Nanobody mutations against elongation factor 1-beta

The target is elongation factor 1-beta from a Candidatus Bathyarchaeota archaeon: MPAMRRSNYLAMRKMPRLRPTLQMSKVRLHRTIEKIQLTKVLVSIKIFPSDTTTDMNVLKDKVRKTLEGKASIYKYEEEPVAFGLVALIAHVLVPEEVQGRMDEVEDLLKQTDGVSEVQVMVSRRIA

The starting nanobody, numbered sequentially along its chain, is: QVQLVETGGGLVQAGGSLRLSCAASGNNIHVETMGWYRQAPGKQRELVAAISFSGSTDYADSVQGRFTISRDNAKNAVYLQMNSLTPEDTAVYFCNALIYPFDEDITPEEYWGQGTQVTVSS

The two are predicted to dock like this:
């Protein structure tokens, strides 16, 4: 009989479960979430550097600093666009419950040193 | 892996103050809601204070005006300034956070600290 590869199934474990006396998840979650109603938007933003000599790691660091405290960067992608120019795509989690936050994020990125243009590509609401 | 690290508990005299701190460890996460719950011996756990990523706050009636919750989004940290403490504030205080791990499907999960003891003596 061929041996099953049990190690593949044991490589992933669920989050640790708390005991009932120390586990406050069932009561606390409903009260906290109900009192603070939160909606998030995952947004993909294409950022065009000012020139082809832009170091992508430097640009990523500037973007991170620009958005600190305003939104959270999920990941980056790089997209060649033309003539040696590489655009930076930032995937960002933006709080929808803050009025104007998406506009603020877009404006801040447009004003970032080394950025020539910003395009919002895709957005979707998540809980 | 994400963990909540709590500090700042201890023994204090009535009328005194304490500051609790909690930080979420981990990279590539969004920490949405952070807060504090407490549990005294023989009592049900209760919400003390919570704060959203955007700064919206909620307080239990029993601590309103005496406790202040704040956060530092750059450090993924939450703080509870506890003033005018009374023996009724004696409890284990638990840090709590709703966190979106930036892995695959960005599904929020709730995390708890191990708890820190606060004891207010007369």
């Amino acid at each position: 009989m061929p041996a099953m590869r049990r190690s593949n199934y044991l490589a992933m474990r669920k989050m640790p479960r708390l005991r009932p006396t120390l586990q406050m998840s069932k009561v606390r979650l409903h009260r906290t979430i109900e009192k603070i109603q939160l909606t998030k938007v995952l947004v993909s933003i294409k950022i065009f550097p000012s020139d082809t000599t832009t170091d992508m790691n430097v640009l990523k660091d500037k973007v991170r600093k620009t958005l600190e405290g305003k939104a959270s960067i999920y990941k980056y992608e790089e997209e060649p666009v033309a003539f040696g120019l590489v655009a930076l795509i930032a995937h960002v989690l933006v709080p929808e419950e803050v009025q104007g936050r998406m506009d603020e994020v877009e404006d801040l990125l447009k004003q970032t040193d080394g950025v020539s243009e910003v395009q919002v590509m895709v957005s979707r609401r998540i809980a | 892996q994400v963990q909540l690290v709590e500090t700042g508990g201890g023994l204090v005299q009535a009328g005194g103050s304490l500051r609790l701190s909690c930080a979420a460890s981990g990279n590539n996460i969004h920490v949405e809601t952070m807060g504090w719950y407490r549990q005294a011996p023989g009592k049900q756990r209760e919400l003390v204070a919570a704060i959203s990523f955007s700064g919206s706050t909620d307080y239990a009636d029993s601590v309103q005006g005496r406790f202040t919750i704040s956060r530092d989004n750059a450090k993924n940290a939450v703080y509870l300034q506890m003033n005018s403490l009374t023996p009724e504030d004696t409890a284990v205080y638990f840090c709590n956070a709703l966190i979106y791990p930036f892995d695959e499907d960005i599904t929020p999960e709730e995390y708890w600290g191990q708890g820190t003891q606060v004891t207010v003596s007369s």

All structures and binding changes described here are computational predictions, not experimental observations.

1. What happens with tyrosine in place of Thr33 (CDR1), valine in place of Ser54 (CDR2) and arginine in place of Pro108 (CDR3)? Result: This mutant is predicted to improve binding greatly and becomes the parent sequence. All three original residues only graze the target. In the shifted pose, Val54 packs against target Pro95, Glu97 and Val98, and Arg108 against target Leu38, while Tyr33 finds no lasting contact. Binder Asn28 also gains a hydrogen bond to the backbone of target Tyr74. Added packing may explain the gain, though no mutation is isolated.

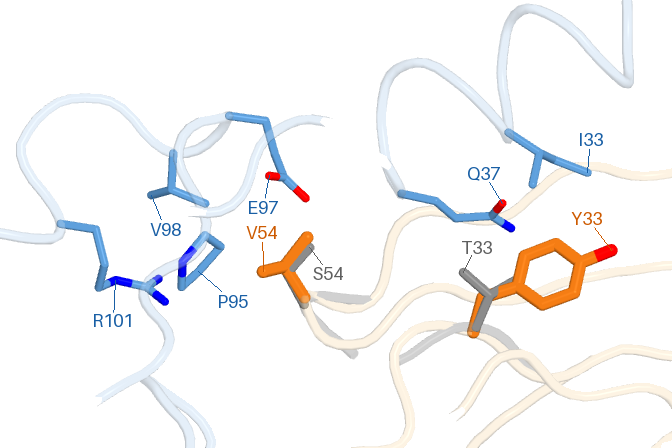
Val54 and Tyr33 near target Ile33, Gln37, Pro95, Glu97 and Val98, with old side chains gray, new ones orange and target residues blue. The close-ups each come from a single predicted structure, whose polar contacts are dashed; a bond that most other predictions lack is treated as absent in the text.

2. How does the nanobody fare with threonine in place of Asn28 (CDR1) and leucine in place of Phe102 (CDR3)? Result: The pair is predicted to impair binding severely, so the parent sequence stays. Thr28 loses the backbone hydrogen bond to target Tyr74. Phe102 lies across target Ser72, Ile73, Tyr74 and Leu93, whereas Leu102 reaches only Tyr74, suggesting that a flat ring covers this strand surface better.

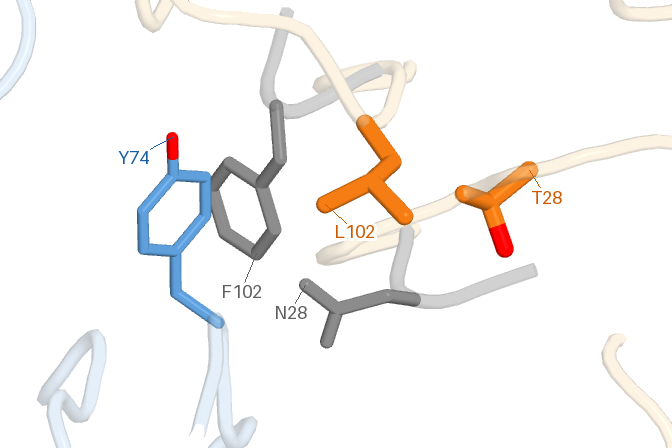
Leucine in place of Phe102 and threonine in place of Asn28, with target Tyr74.

3. What follows from tyrosine in place of Glu32, arginine in place of Tyr33, serine in place of Phe53 (CDR2) and tyrosine in place of Arg108? Result: The mutant is predicted to impair binding sharply and is dropped. No reliable pose emerges, so its contacts are unknown. It removes the salt bridge from Glu32 to target Lys40 and the ring resting on target Gly69, Lys70 and Ala71; either loss could matter.

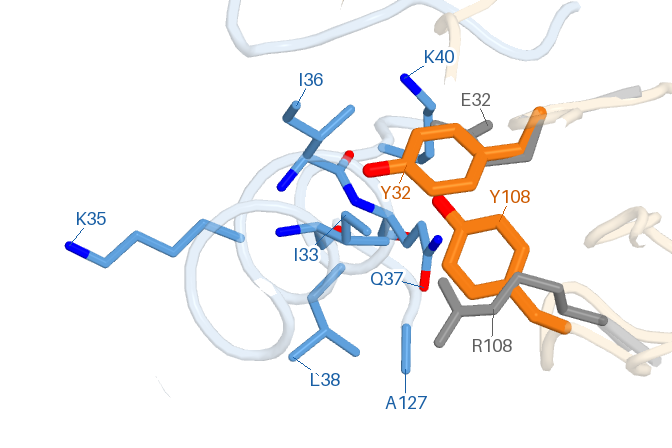
Tyrosines in place of Glu32 and Arg108, overlaid on the parent pose near target Gln37, Leu38 and Lys40.

4. What is the effect of glutamate in place of Asp105 and aspartate in place of Thr107, both in CDR3? Result: These mutations are predicted to impair binding greatly and are not kept. Asp105 only brushes target Tyr74, and Thr107 and both replacements lack stable contacts. The pose moves, but the contacts do not explain the loss.

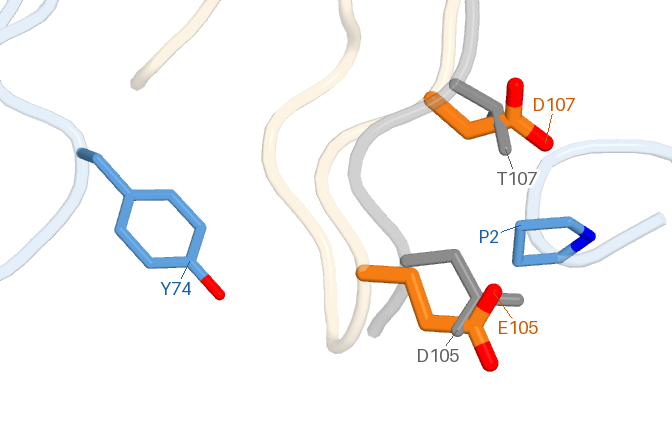
Glutamate in place of Asp105 and aspartate in place of Thr107, with target Pro2 and Tyr74.

5. What about serine in place of Tyr33, tyrosine in place of Phe53, phenylalanine in place of Tyr100 (CDR3) and leucine in place of Arg108? Result: The combination is predicted to impair binding, and the parent sequence stands. Phe100 keeps target Leu93 and adds Ile126 but, lacking a hydroxyl, loses the hydrogen bond to the Ala127 backbone. Tyr53 and Leu108 only skim surfaces their predecessors pack against, and Ser33 makes no firm contact. These losses seem to outweigh new packing elsewhere.

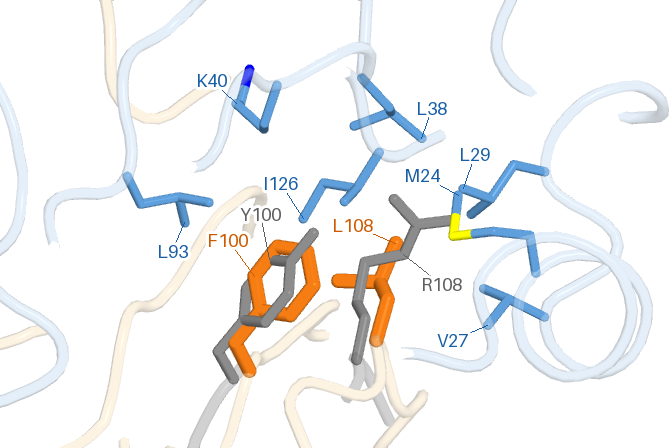
Phenylalanine in place of Tyr100 and leucine in place of Arg108, near target Leu38, Leu93 and Ile126.

6. How does binding respond to aspartate in place of Glu32, threonine in place of Tyr33, serine in place of Val54 and threonine in place of Ser56 (CDR2)? Result: The mutant is predicted to leave binding about the same and is not adopted. Asp32 retains the salt bridge to target Lys40, and both it and Thr33 hydrogen-bond to target Gln37. Ser54 gives up packing on target Pro95 while gaining hydrogen bonds to Glu97, and position 56 still only grazes target Ile36. With contacts also lost at binder Asn28, Phe53 and Ile106, gains and losses may cancel.

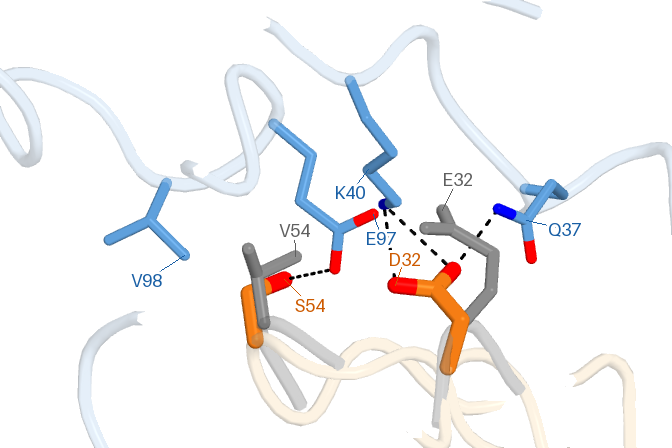
Aspartate in place of Glu32 and serine in place of Val54, with target Gln37, Lys40, Glu97 and Val98.

7. What comes of serine in place of Ala50 (CDR2) and glycine in place of Asp103 (CDR3)? Result: This pair is predicted to impair binding and is set aside. Neither original residue contacts the target steadily, nor does Ser50. The Gly103 backbone gains a hydrogen bond to target Tyr74 as binder Asn28 loses its own. That exchange hardly explains the decline, although glycine might loosen the loop.

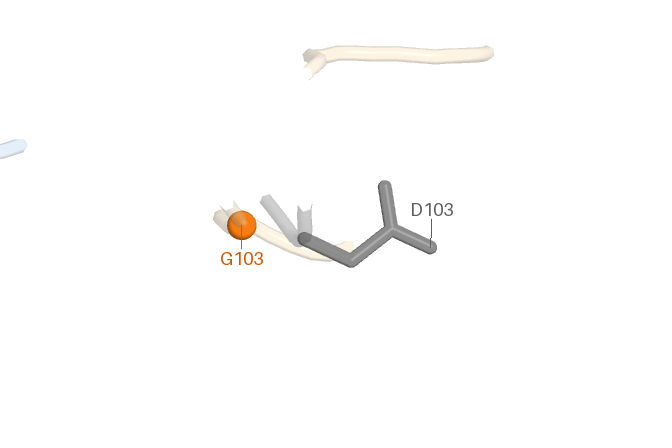
Glycine in place of Asp103, with no target residue near enough to show.

8. What happens with tyrosine in place of Glu32, phenylalanine in place of Tyr33, valine in place of Phe102 and glycine in place of Arg108? Result: Together they are predicted to impair binding severely, and none is kept. There is no dependable pose to inspect. Plausible costs include the acid paired with target Lys40, the ring covering target Ser72 to Tyr74, and the side chain against target Leu38.

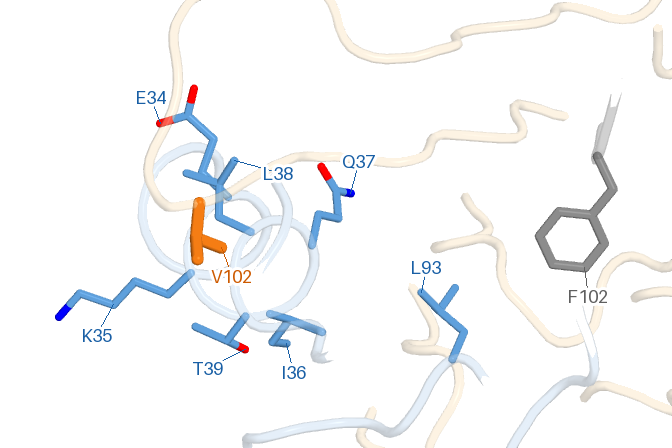
Valine in place of Phe102, overlaid on the parent pose with target Glu34 to Thr39 and Leu93.

9. How does a mutant fare with arginine in place of Glu32, phenylalanine in place of Tyr33 and valine in place of Ser56? Result: It is predicted to impair binding greatly, leaving the parent sequence unchanged. Again no trustworthy pose is found. Tyr33 and Ser56 have little contact to lose, so suspicion falls on Arg32, which would put a positive charge where an acid pairs with target Lys40.

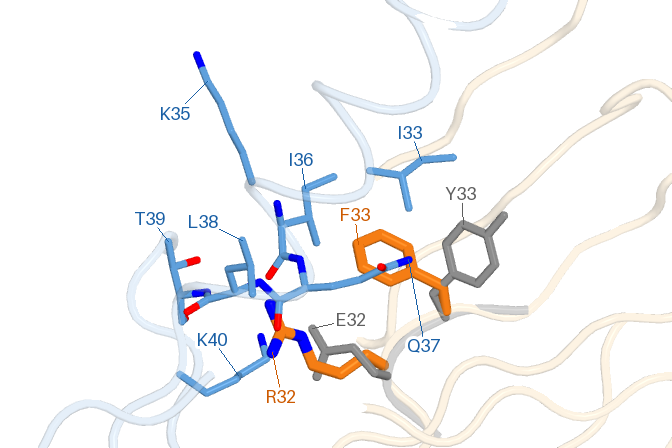
Arginine in place of Glu32 and phenylalanine in place of Tyr33, overlaid on the parent pose near target Ile36, Gln37 and Lys40.

10. What follows from aspartate in place of Glu32, threonine in place of Tyr33, valine in place of Asp58 (CDR2) and phenylalanine in place of Ile106 (CDR3)? Result: The mutant is predicted to improve binding and becomes the parent sequence. Asp32 and Thr33 hydrogen-bond to target Gln37, and the Lys40 salt bridge survives. Where Asp58 only brushes target Thr32, Val58 packs on Thr32 and Ile36 of the helix, and binder Leu47 settles nearby. Phe106 adds target Leu93 to the Leu42, Tyr74 and Ile126 that isoleucine touches. Mutant 6 shares the first two mutations without a gain, so this hydrophobic packing, or retaining Val54, may make the difference.

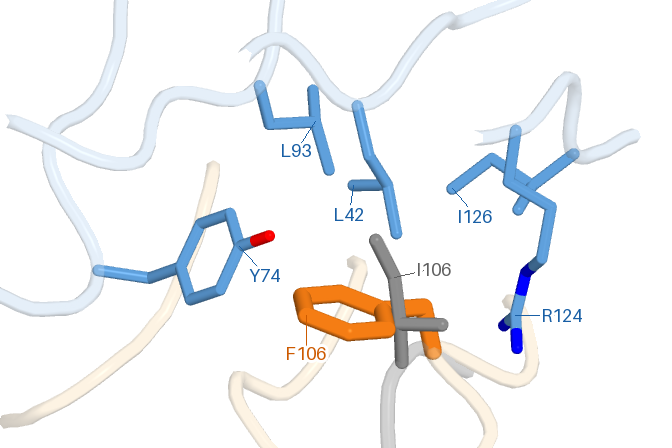
Phenylalanine in place of Ile106, with target Leu42, Tyr74, Leu93, Arg124 and Ile126.

11. What is the effect of tryptophan in place of Phe53 and aspartate in place of Thr107? Result: These two are predicted to improve binding, and both enter the parent sequence. Phe53 touches target Gly69, Lys70 and Pro95; the larger Trp53 spreads over Leu38, Lys40, Ala71, Ser72, Leu93, Val94 and Pro95, apparently filling a largely nonpolar patch. Thr107 only grazes target Met24, whereas Asp107 hydrogen-bonds to Gln23. Asp107 makes no such bond in mutant 4, so its value may depend on context.

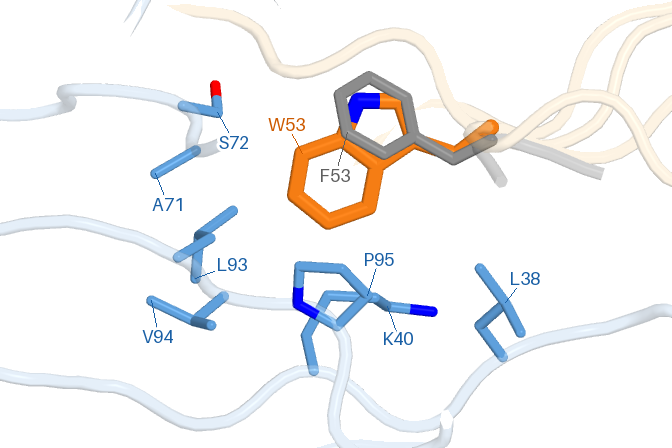
Tryptophan in place of Phe53, among target Leu38, Lys40, Ala71, Ser72 and Leu93 to Pro95.

12. What about lysine in place of Tyr100 and glutamate in place of Asp105? Result: The mutant is predicted to impair binding sharply and is discarded. No credible pose results. In the parent sequence, Tyr100 packs on target Lys40, Ile126 and Ala127 and hydrogen-bonds to Gln37, Lys40 and the Ala127 backbone; lysine would lose the ring and might repel Lys40. Glu105 could also disturb the backbone hydrogen bond from Asp105 to target Gln23.

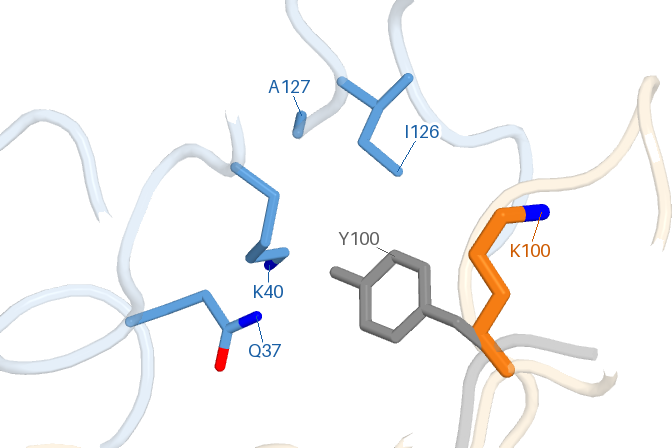
Lysine in place of Tyr100, overlaid on the parent pose with target Gln37, Lys40, Ile126 and Ala127.

13. How does binding respond to tyrosine in place of Val54, proline in place of Ser56 and tyrosine in place of Phe102? Result: This trio is predicted to impair binding greatly and is not carried forward. Tyr102 leaves target Ile73, keeps Tyr74, and gains Leu42, Lys75 and a hydrogen bond to His91. Pro56 still touches target Ile36, but Tyr54 loses Val98. As the pose shifts, binder Trp53 loses target Leu38 and Lys40, and Asp32 its bond to Gln37, which probably outweighs the additions.

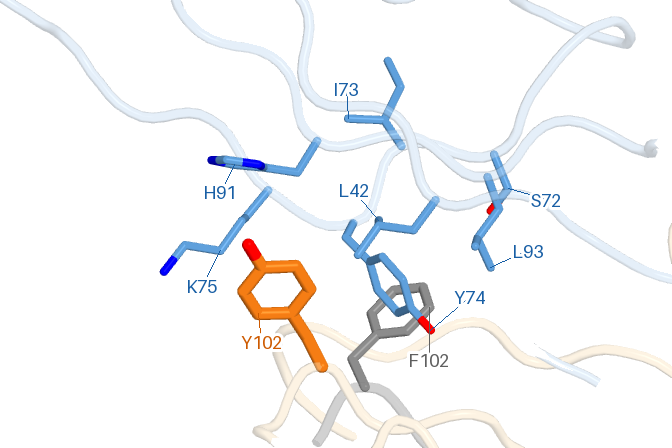
Tyrosine in place of Phe102, near target Leu42, Ile73, Tyr74, Lys75 and His91.

14. What comes of isoleucine in place of Ser56, arginine in place of Tyr100, glycine in place of Asp107 and tryptophan in place of Arg108? Result: The set is predicted to impair binding severely, so the parent sequence remains. The complex cannot be modelled reliably. Besides the Tyr100 network and the Asp107 bond to target Gln23, it puts at risk the Arg108 hydrogen bonds to target Ser25 and the backbones of Val27 and Ala127. The causes cannot be separated.

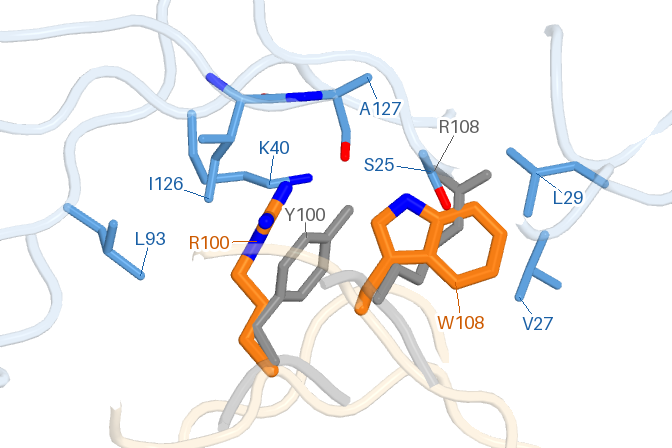
Tryptophan in place of Arg108 and arginine in place of Tyr100, overlaid on the parent pose near target Ser25, Val27, Lys40 and Ala127.

15. What happens with asparagine in place of His30 (CDR1) and tryptophan in place of Phe102? Result: The pair is predicted to impair binding greatly and is dropped. No convincing pose is obtained. His30 hydrogen-bonds to target Ser72 and packs on Ser72 and Leu93, while Phe102 rests on Ile73 and Tyr74. Asparagine may cover too little of this surface, or tryptophan may fit it poorly.

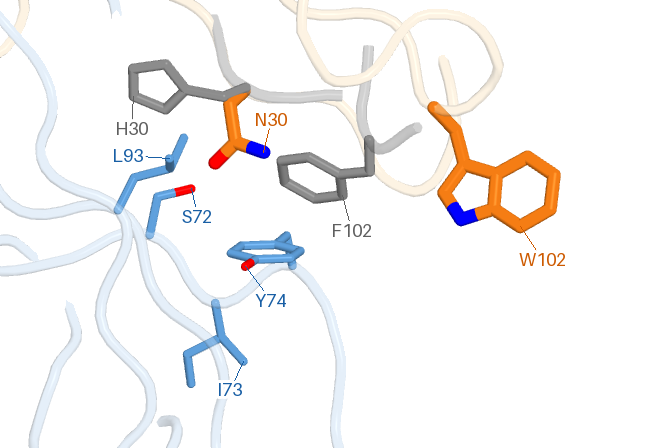
Tryptophan in place of Phe102 and asparagine in place of His30, overlaid on the parent pose with target Ser72 to Tyr74 and Leu93.

The best design is mutant 11, predicted to bind far better than the starting nanobody: QVQLVETGGGLVQAGGSLRLSCAASGNNIHVDTMGWYRQAPGKQRELVAAISWVGSTVYADSVQGRFTISRDNAKNAVYLQMNSLTPEDTAVYFCNALIYPFDEDFDREEYWGQGTQVTVSS

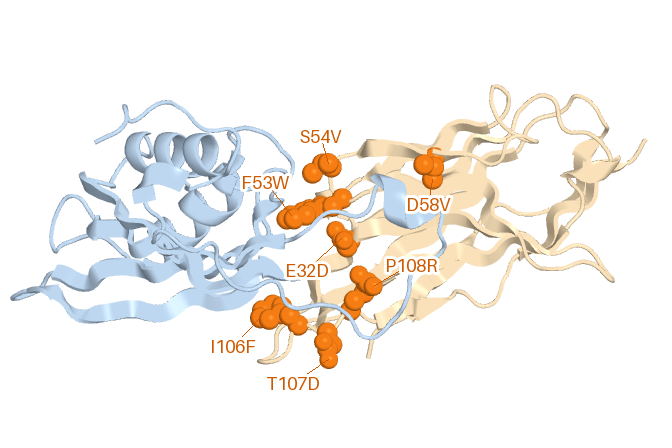
The final complex, with the target pale blue, the binder pale orange and side chains that differ from the start as orange spheres.

For this target, the predictions favor aromatic side chains over the strands: binder Trp53 on the patch around target Leu38, Leu93 and Pro95, Phe102 on Ile73 and Tyr74, and Phe106 on Leu42, Tyr74, Leu93 and Ile126. Compact hydrophobic residues suit the neighboring surfaces, with Val54 against target Pro95 and Val98, and Val58 and Leu47 against the helix.

The favored polar contacts are an acid at binder position 32 for target Lys40, Thr33 for Gln37, His30 for Ser72, Tyr100 for Gln37, Lys40 and Ala127, and Asp107 and Arg108 for the target loop from Gln23 to Val27.

The predictions argue against removing the acid at position 32, placing positive charge at 32 or 100, or replacing Phe102 with a smaller or larger residue. Since every mutant combines mutations, these preferences are inferred from combinations.